# Reading the interface between a nanobody and a DUF4325 protein

The target is a DUF4325 domain-containing protein from Methanosarcinaceae: MIDTVKIRVADSVGSGFCVASGDGQRIHEAIVGAFHINKKVKLSFSEVTDLTAAFLNAAIGQLYGKFSENFIREYLSVEDLSKEDLILFKKVVDRAKGYFKNPEPYRLAVQDVIGENDE

The starting nanobody, numbered sequentially along its chain, is: QVQLVESGGGLVQAGGSLRLSCAVSGRTDGIFFMGWFRQAPGKEREFVAGIDLIFDKTYVADSAKGRFTISRDNAKNSVYLQMDSLKPEDTALYYCAALNTVNVDPEEILNANAYWGQGTQVTVSS

Here is the predicted structure of the unmutated complex.
């Protein structure tokens, strides 16, 4: 039996405002750390009041660039998301799956630059 | 709001195969789990197989493990049940269900506000 680590997202962020990609990156690294020592992760969104695609792309979307869909399917689960947040979560996951199945290295480099805005 | 249409049922001899399809239409943005249930005459409706629509994690009842495979096609909003090595005890009316939750507890699904299809008959002869 593989051990499961529960991560309360609001506790890790320090608030219910899960909006910044930097906070998402911290969640991402906790997930990756658990995966590397062969632990499953259950993310709880209890007490999360605001959730953004920027946060979720950093926390979850990036996983699809490091781990197979099959691995993530088996090792990651989520709970305590509202219906609206589940819709957002699903959109982020679907986009990440498509992006990393057929990545365009040129577009990845452009997205890094475009994050600087106004151009 | 959500409509489910099953197809692919029929009569088959034991050891044979069938592929059931469930086409989903309407407001599907709030659907996070789809599954197949069956009901034989005089028995309660029971879970057969399901798939969550976020991670594509599949669930198969013990009675069907190794024989039935659930899958989906995101582009067509369809869920499929491939049934191999069919037995006479698989004879039942098969229903597609769609849920607005990721909880897969069979008791909650049967008692929840799930969307159900009309069912497609599968008959397996000896």
């Amino acid at each position: 039996m593989i051990d499961t680590v529960k991560i309360r997202v609001a506790d890790s962020v320090g608030s219910g405002f899960c909006v910044a990609s930097g906070d998402g990156q911290r969640i991402h690294e906790a997930i990756v750390g658990a995966f590397h020592i062969n632990k499953k992760v259950k993310l709880s969104f209890s007490e999360v009041t605001d959730l953004t695609a920027a946060f979720l792309n950093a926390a979850i979307g990036q996983l699809y660039g490091k781990f197979s869909e099959n691995f993530i399917r088996e090792y990651l689960s989520v709970e305590d998301l509202s219906k609206e947040d589940l819709i957002l979560f699903k959109k982020v996951v679907d986009r990440a799956k498509g992006y990393f199945k057929n990545p365009e290295p040129y577009r990845l480099a452009v997205q890094d630059v475009i994050g600087e805005n106004d151009e | 709001q959500v409509q489910l249409v099953e197809s692919g049922g029929g009569l088959v001899q034991a050891g044979g195969s069938l592929r059931l399809s469930c086409a989903v239409s309407g407001r599907t943005d709030g659907i996070f789990f789809m599954g197949w249930f069956r009901q034989a005459p005089g028995k309660e409706r029971e879970f057969v197989a399901g798939i969550d629509l976020i991670f594509d994690k599949t669930y198969v009842a013990d009675s069907a493990k190794g024989r039935f495979t659930i899958s989906r096609d995101n582009a067509k909003n369809s869920v499929y049940l491939q049934m191999d090595s069919l037995k006479p005890e698989d004879t039942a009316l098969y229903y597609c269900a769609a849920l607005n939750t990721v909880n897969v507890d069979p008791e909650e699904i049967l008692n929840a506000n799930a969307y159900w299809g009309q069912g497609t008959q599968v008959t397996v002869s000896s």

Every structure and binding outcome here is a computer prediction, with nothing measured in the lab.

## CDR1 and CDR2 at the target's helices

The binder's Asp29, in CDR1, grazes target Ile87, and its Leu53, in CDR2, grazes target Lys90. Is Asp29 to Ser with Leu53 to Lys a gain, a loss or neutral for binding? A predicted loss, with no reliable placement on the target. Lys53 may be repelled by Lys90, though either substitution could be responsible.

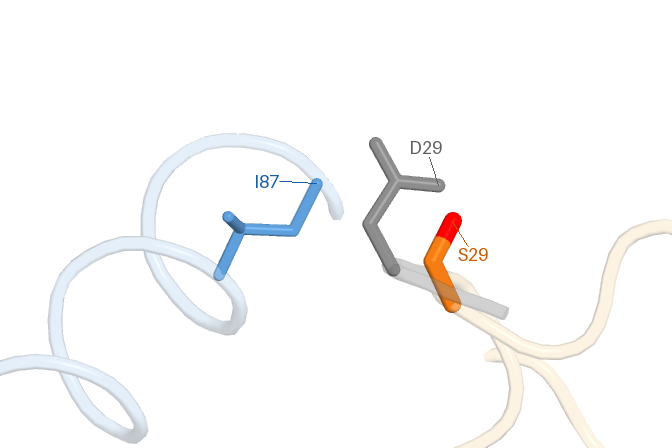
Asp29 to Ser beside target Ile87, with the old side chain gray, the new one orange and the target blue. Throughout, dashed lines are the polar contacts of just the one model drawn; some don't hold up in repeat predictions, and the text doesn't count them.

Binder Phe32 rests against Leu86, Ile87 and Lys90 on a target helix. Binder Ile54 meets target Phe89 and Lys90 and shares a backbone hydrogen bond with Lys97. Is binding worse or better with Phe32 to Trp and Ile54 to Met? Far worse, in the prediction, and the pose becomes uncertain. Both replacements are hydrophobic, so shape may be the trouble.

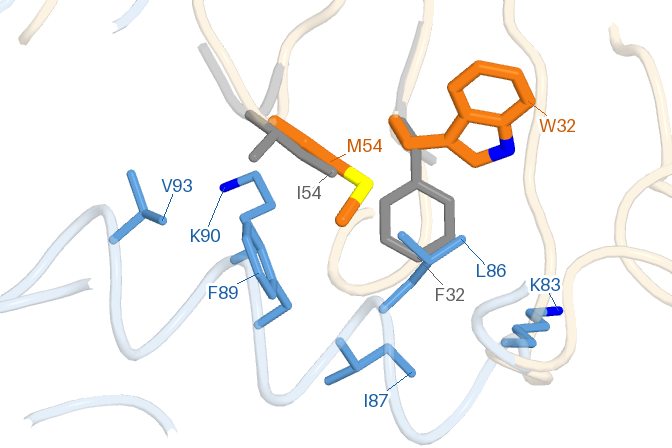
Phe32 to Trp and Ile54 to Met, overlaid on the earlier pose near target Leu86, Phe89 and Lys90.

Does Ile54 to Asp alone, at that contact with target Phe89 and Lys90, make a weaker binder? Yes, it is predicted to be much weaker. No convincing complex emerges, probably because burying a carboxylate against Phe89 is costly, even with lysines nearby.

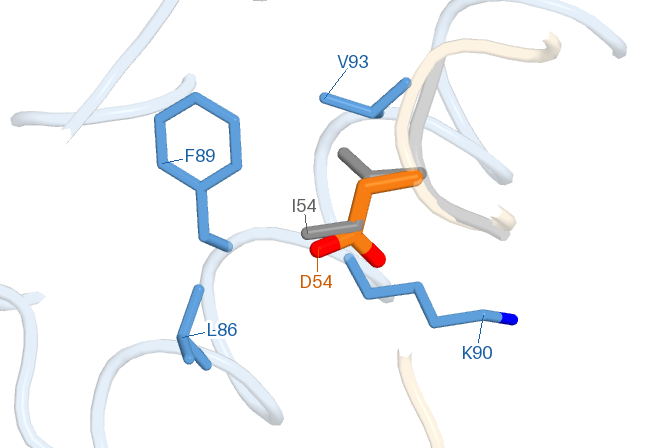
Ile54 to Asp, overlaid on the earlier pose near target Phe89, Lys90 and Val93.

Binder Phe55 nestles among target Ile72, Arg73, Leu76, Val78 and Phe89, with a backbone hydrogen bond to Arg73. How is binding affected by Phe55 to Ile, together with Phe32 to Asp at the Leu86 patch? Very negatively, by the computation, which leaves the pose unresolved. Both aromatic rings are gone, and a charge facing hydrophobic residues may add to the cost.

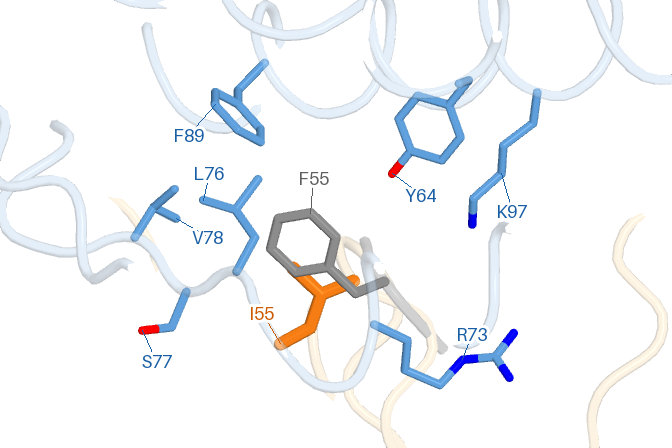
Phe55 to Ile, overlaid on the earlier pose near target Arg73, Leu76, Val78 and Phe89.

## Around target Lys83, Leu86 and Ile87

Binder Asn100, in CDR3, brushes target Lys83, a helical turn from where Phe32 sits. Does Phe32 to Tyr with Asn100 to Leu count as a gain, a loss or neutral? A large predicted loss, without a dependable pose. Tyrosine's hydroxyl may suit the patch poorly, but this mutant cannot separate the two effects.

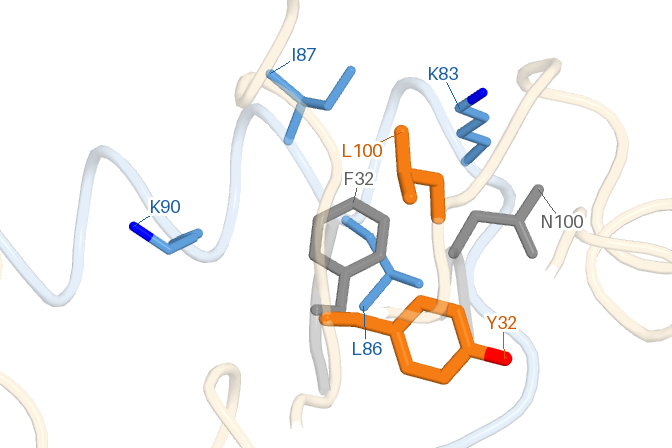
Phe32 to Tyr and Asn100 to Leu, overlaid on the earlier pose near target Lys83, Leu86 and Ile87.

Binder Asp29 only just reaches target Ile87, and Ala112 in CDR3 makes no lasting contact. Is binding worse or better with Asp29 to Glu and Ala112 to Ser? Neither: predicted binding is about the same, so the starting design stays. Glu29 skims target Ile87 and Lys91, while Ser112 remains unengaged. These mild, peripheral substitutions seem to matter little.

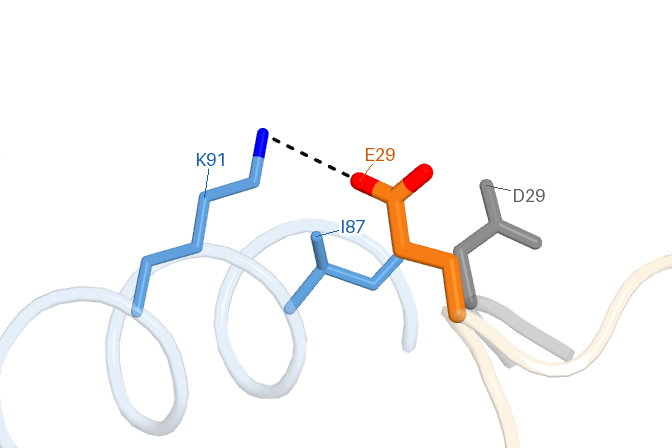
Asp29 to Glu beside target Ile87 and Lys91.

Binder Val102, in CDR3, lightly touches target Leu86, part of the patch under Phe32. Do Phe32 to Leu and Val102 to Ala weaken the binder? Yes, modelled binding is weaker. Leu32 holds on to target Leu86 and Lys90 but loses Ile87, and Ala102 has no consistent contact. The smaller side chains probably cover too little of the helix.

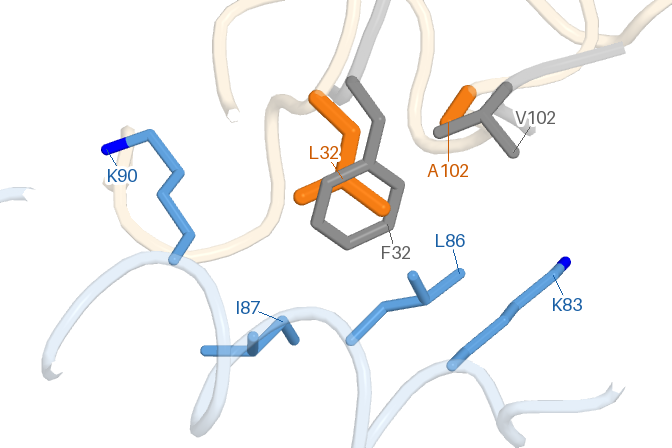
Phe32 to Leu and Val102 to Ala beside target Leu86, Ile87 and Lys90.

## The surfaces beneath the binder's phenylalanines

Binder Asp29 borders target Ile87, while Phe55 occupies the pocket lined by target Leu76, Val78 and Phe89. How does binding respond to Asp29 to Ile with Phe55 to Lys? It falls sharply in the prediction, and no clear pose remains. A charged lysine in that largely hydrophobic pocket is the likelier cause.

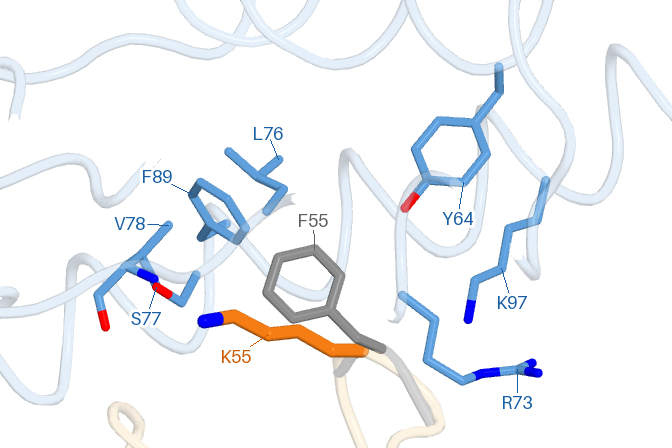
Phe55 to Lys, overlaid on the earlier pose near target Arg73, Leu76, Val78 and Phe89.

The binder's Ile54 and Phe55 both lean on target Phe89. Is Ile54 to Val with Phe55 to Tyr a gain, a loss or neutral? A large computed loss, with no trustworthy placement. The pair only removes a methyl group and adds a hydroxyl, which suggests a closely fitted site.

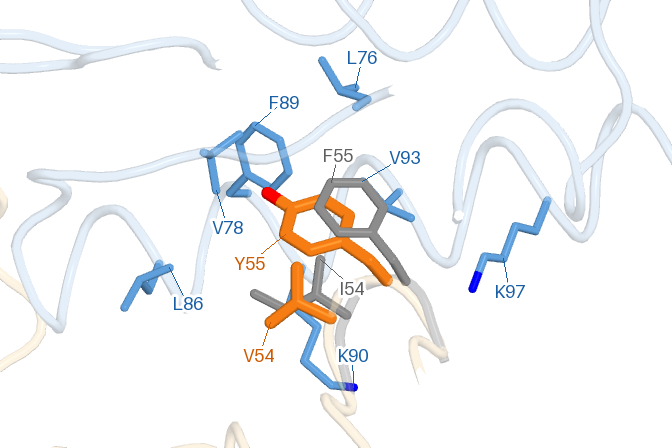
Ile54 to Val and Phe55 to Tyr, overlaid on the earlier pose near target Val78, Phe89 and Val93.

Binder Phe32 presses against target Leu86, Ile87 and Lys90, and Leu53 brushes that same lysine. Is binding worse or better with Phe32 to Leu and Leu53 to Thr? Worse, as modelled, and the pose is in doubt. Both mutants carrying Leu32 lose ground, consistent with a need for the ring, though neither isolates it.

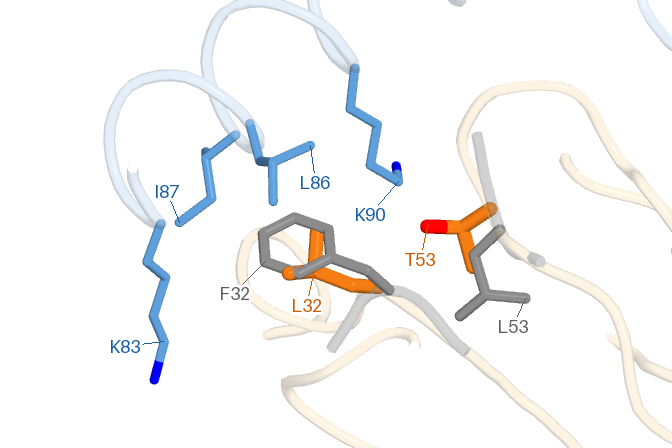
Phe32 to Leu and Leu53 to Thr beside target Leu86, Ile87 and Lys90.

Does Phe32 to Tyr by itself, on that same helical patch, make the nanobody a weaker binder? Yes, far weaker by prediction, with no settled pose. The added hydroxyl is enough without any change at binder position 100, perhaps because it crowds the helix or is buried without a partner.

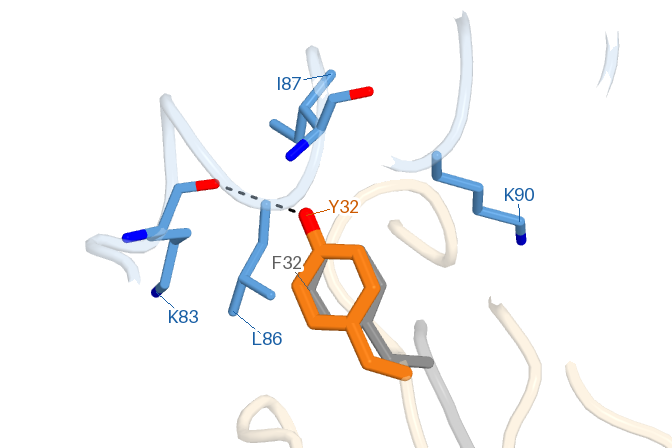
Phe32 to Tyr beside target Lys83, Leu86, Ile87 and Lys90.

## CDR3 and the nearby target helix

Binder Val102 makes glancing contact with target Leu86. How is binding affected by Val102 to Ile? Positively, in the prediction, making this the best design so far. Ile102 still only grazes Leu86. Its extra methyl group may improve the fit, but the contacts show no clear reason.

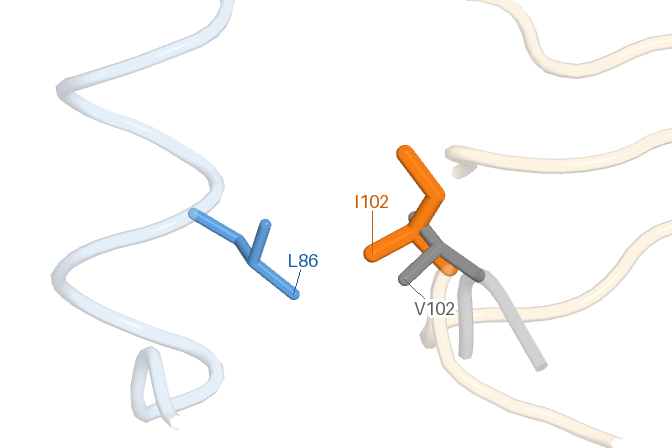
Val102 to Ile beside target Leu86.

Next door, binder Asn103 has no stable contact with the target. With Ile102 in place, is Asn103 to Arg a gain, a loss or neutral? A large predicted loss, and the complex can no longer be placed reliably. The contacts do not explain this, though a long, charged arginine might disturb the loop or repel target Lys83.

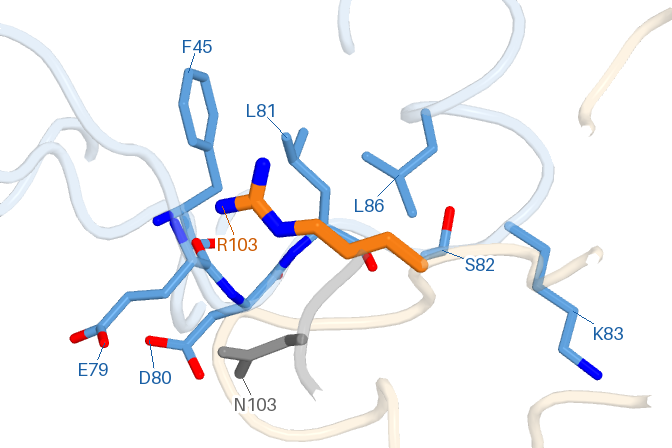
Asn103 to Arg, overlaid on the earlier pose near target Asp80, Lys83 and Leu86.

## CDR2 beside target Arg73

In the Ile102 design, binder Phe55 lies against target Ile72, Leu76, Val78 and Phe89 and keeps its backbone hydrogen bond with Arg73. Is binding worse or better with Phe55 to Tyr alone? It is predicted to be far worse, with no credible pose. The pocket apparently has no room or partner for a hydroxyl.

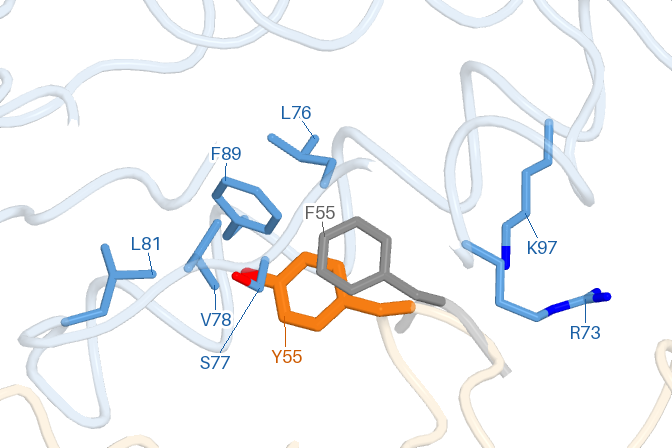
Phe55 to Tyr, overlaid on the earlier pose near target Leu76, Val78 and Phe89.

Binder Asp56 forms salt bridges with target Arg73 and Lys97 and a backbone hydrogen bond with Arg73, close to the target's like-charged Glu69. Binder Asp29 skims target Ile87, and Asn100 now rests on target Lys83. Do Asp29 to Glu, Asp56 to Glu and Asn100 to Gln make a weaker binder? No, a stronger one by prediction, and all three join Ile102 in the best design so far.

Glu29 settles against Ile87, while Gln100 eases away from Lys83. Glu56 keeps its bonds to Arg73 and stays near Glu69 but loses the Lys97 bridge, and the binder's framework Arg72 comes near the like-charged target Lys90. Longer side chains may fit better overall, but the contact changes are mixed and no single substitution can take the credit.

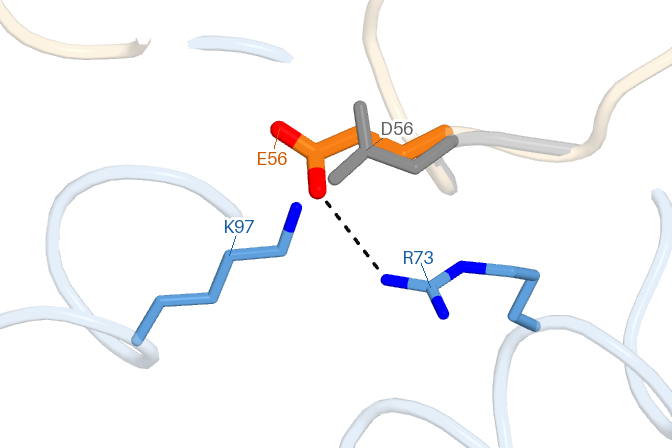
Asp56 to Glu beside target Arg73 and Lys97.

## Loop positions around the contact surface

Neither Phe33 in the binder's CDR1 nor Asn111 in its CDR3 consistently touches the target. What do Phe33 to Ala and Asn111 to Arg do to binding? They improve it in the prediction, and both enter the best design so far. Neither new residue engages the target, so direct contacts cannot explain the gain. A shift in loop shape is one possibility.

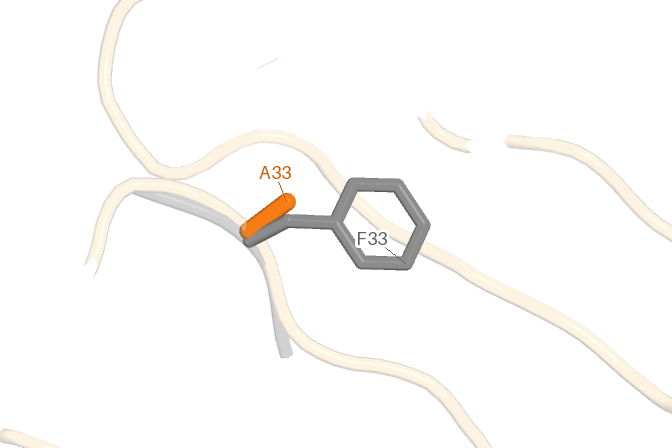
Phe33 to Ala, with no target residue near enough to draw.

Binder Ile102 now sits firmly on target Leu86, while Asp52 in CDR2 and Asp105 in CDR3 lack lasting contacts. Are Asp52 to Asn, Ile102 to Val and Asp105 to Asn together a gain, a loss or neutral? A large predicted loss, so none is kept.

Val102 still rests on Leu86, and neither asparagine engages the target. Binder Phe55 adds contact with target Ser77, and binder Lys57 approaches target Lys40. Valine has already fared worse than isoleucine at 102, and removing two negative charges may also make the binder less suited to this lysine-rich surface.

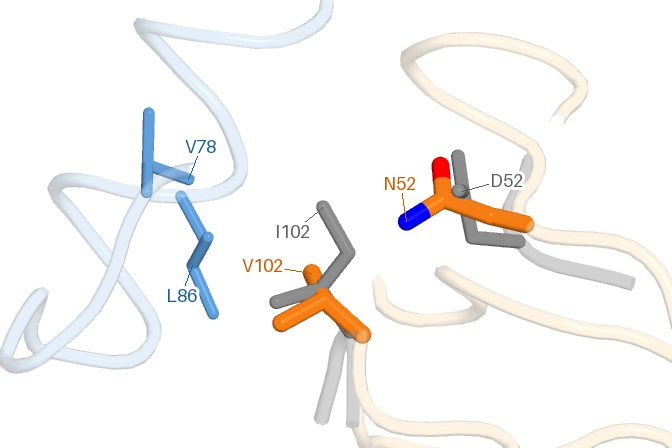
Ile102 to Val and Asp52 to Asn, with target Val78 and Leu86.

## The whole interface

The best design overall carries Asp29 to Glu, Phe33 to Ala, Asp56 to Glu, Asn100 to Gln, Val102 to Ile and Asn111 to Arg. Its interface is confidently modelled, and its predicted binding is far better than the starting design's.

Its sequence is: QVQLVESGGGLVQAGGSLRLSCAVSGRTEGIFAMGWFRQAPGKEREFVAGIDLIFEKTYVADSAKGRFTISRDNAKNSVYLQMDSLKPEDTALYYCAALQTINVDPEEILRANAYWGQGTQVTVSS

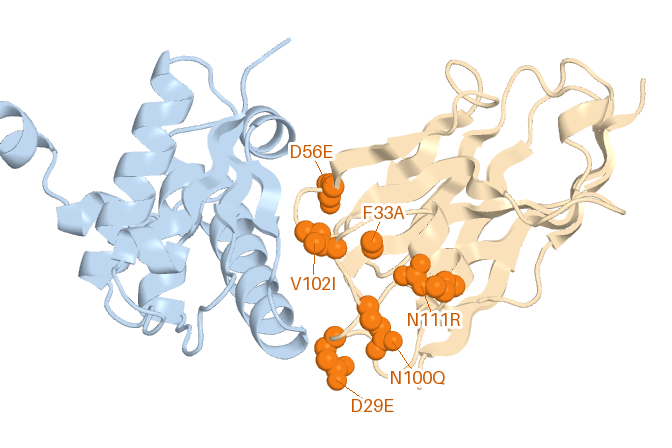
The final complex, with the target pale blue, the binder pale orange and side chains that differ from the start as orange spheres.

The predictions favor a closely fitted hydrophobic center. Binder Phe32 covers target Leu86, Ile87 and Lys90. Binder Ile54 meets target Phe89, Lys90 and Val93, and binder Phe55 fills the pocket of target Ile72, Leu76, Val78 and Phe89. Backbone hydrogen bonds tie CDR2 to target Arg73 and Lys97. Every mutant that alters one of these three binder residues fares worse, even when it only adds a hydroxyl to either phenylalanine.

Around that center, the predictions favor isoleucine over valine at binder position 102, against target Leu86, and the best design keeps an acidic residue at 56, paired with target Arg73. Glu29, Glu56 and Gln100 are supported only as a group, as are Ala33 and Arg111. The predictions argue against charge, added polarity or altered shape at binder positions 32, 54 and 55, against arginine at 103 and, more tentatively, against neutralizing Asp52 and Asp105.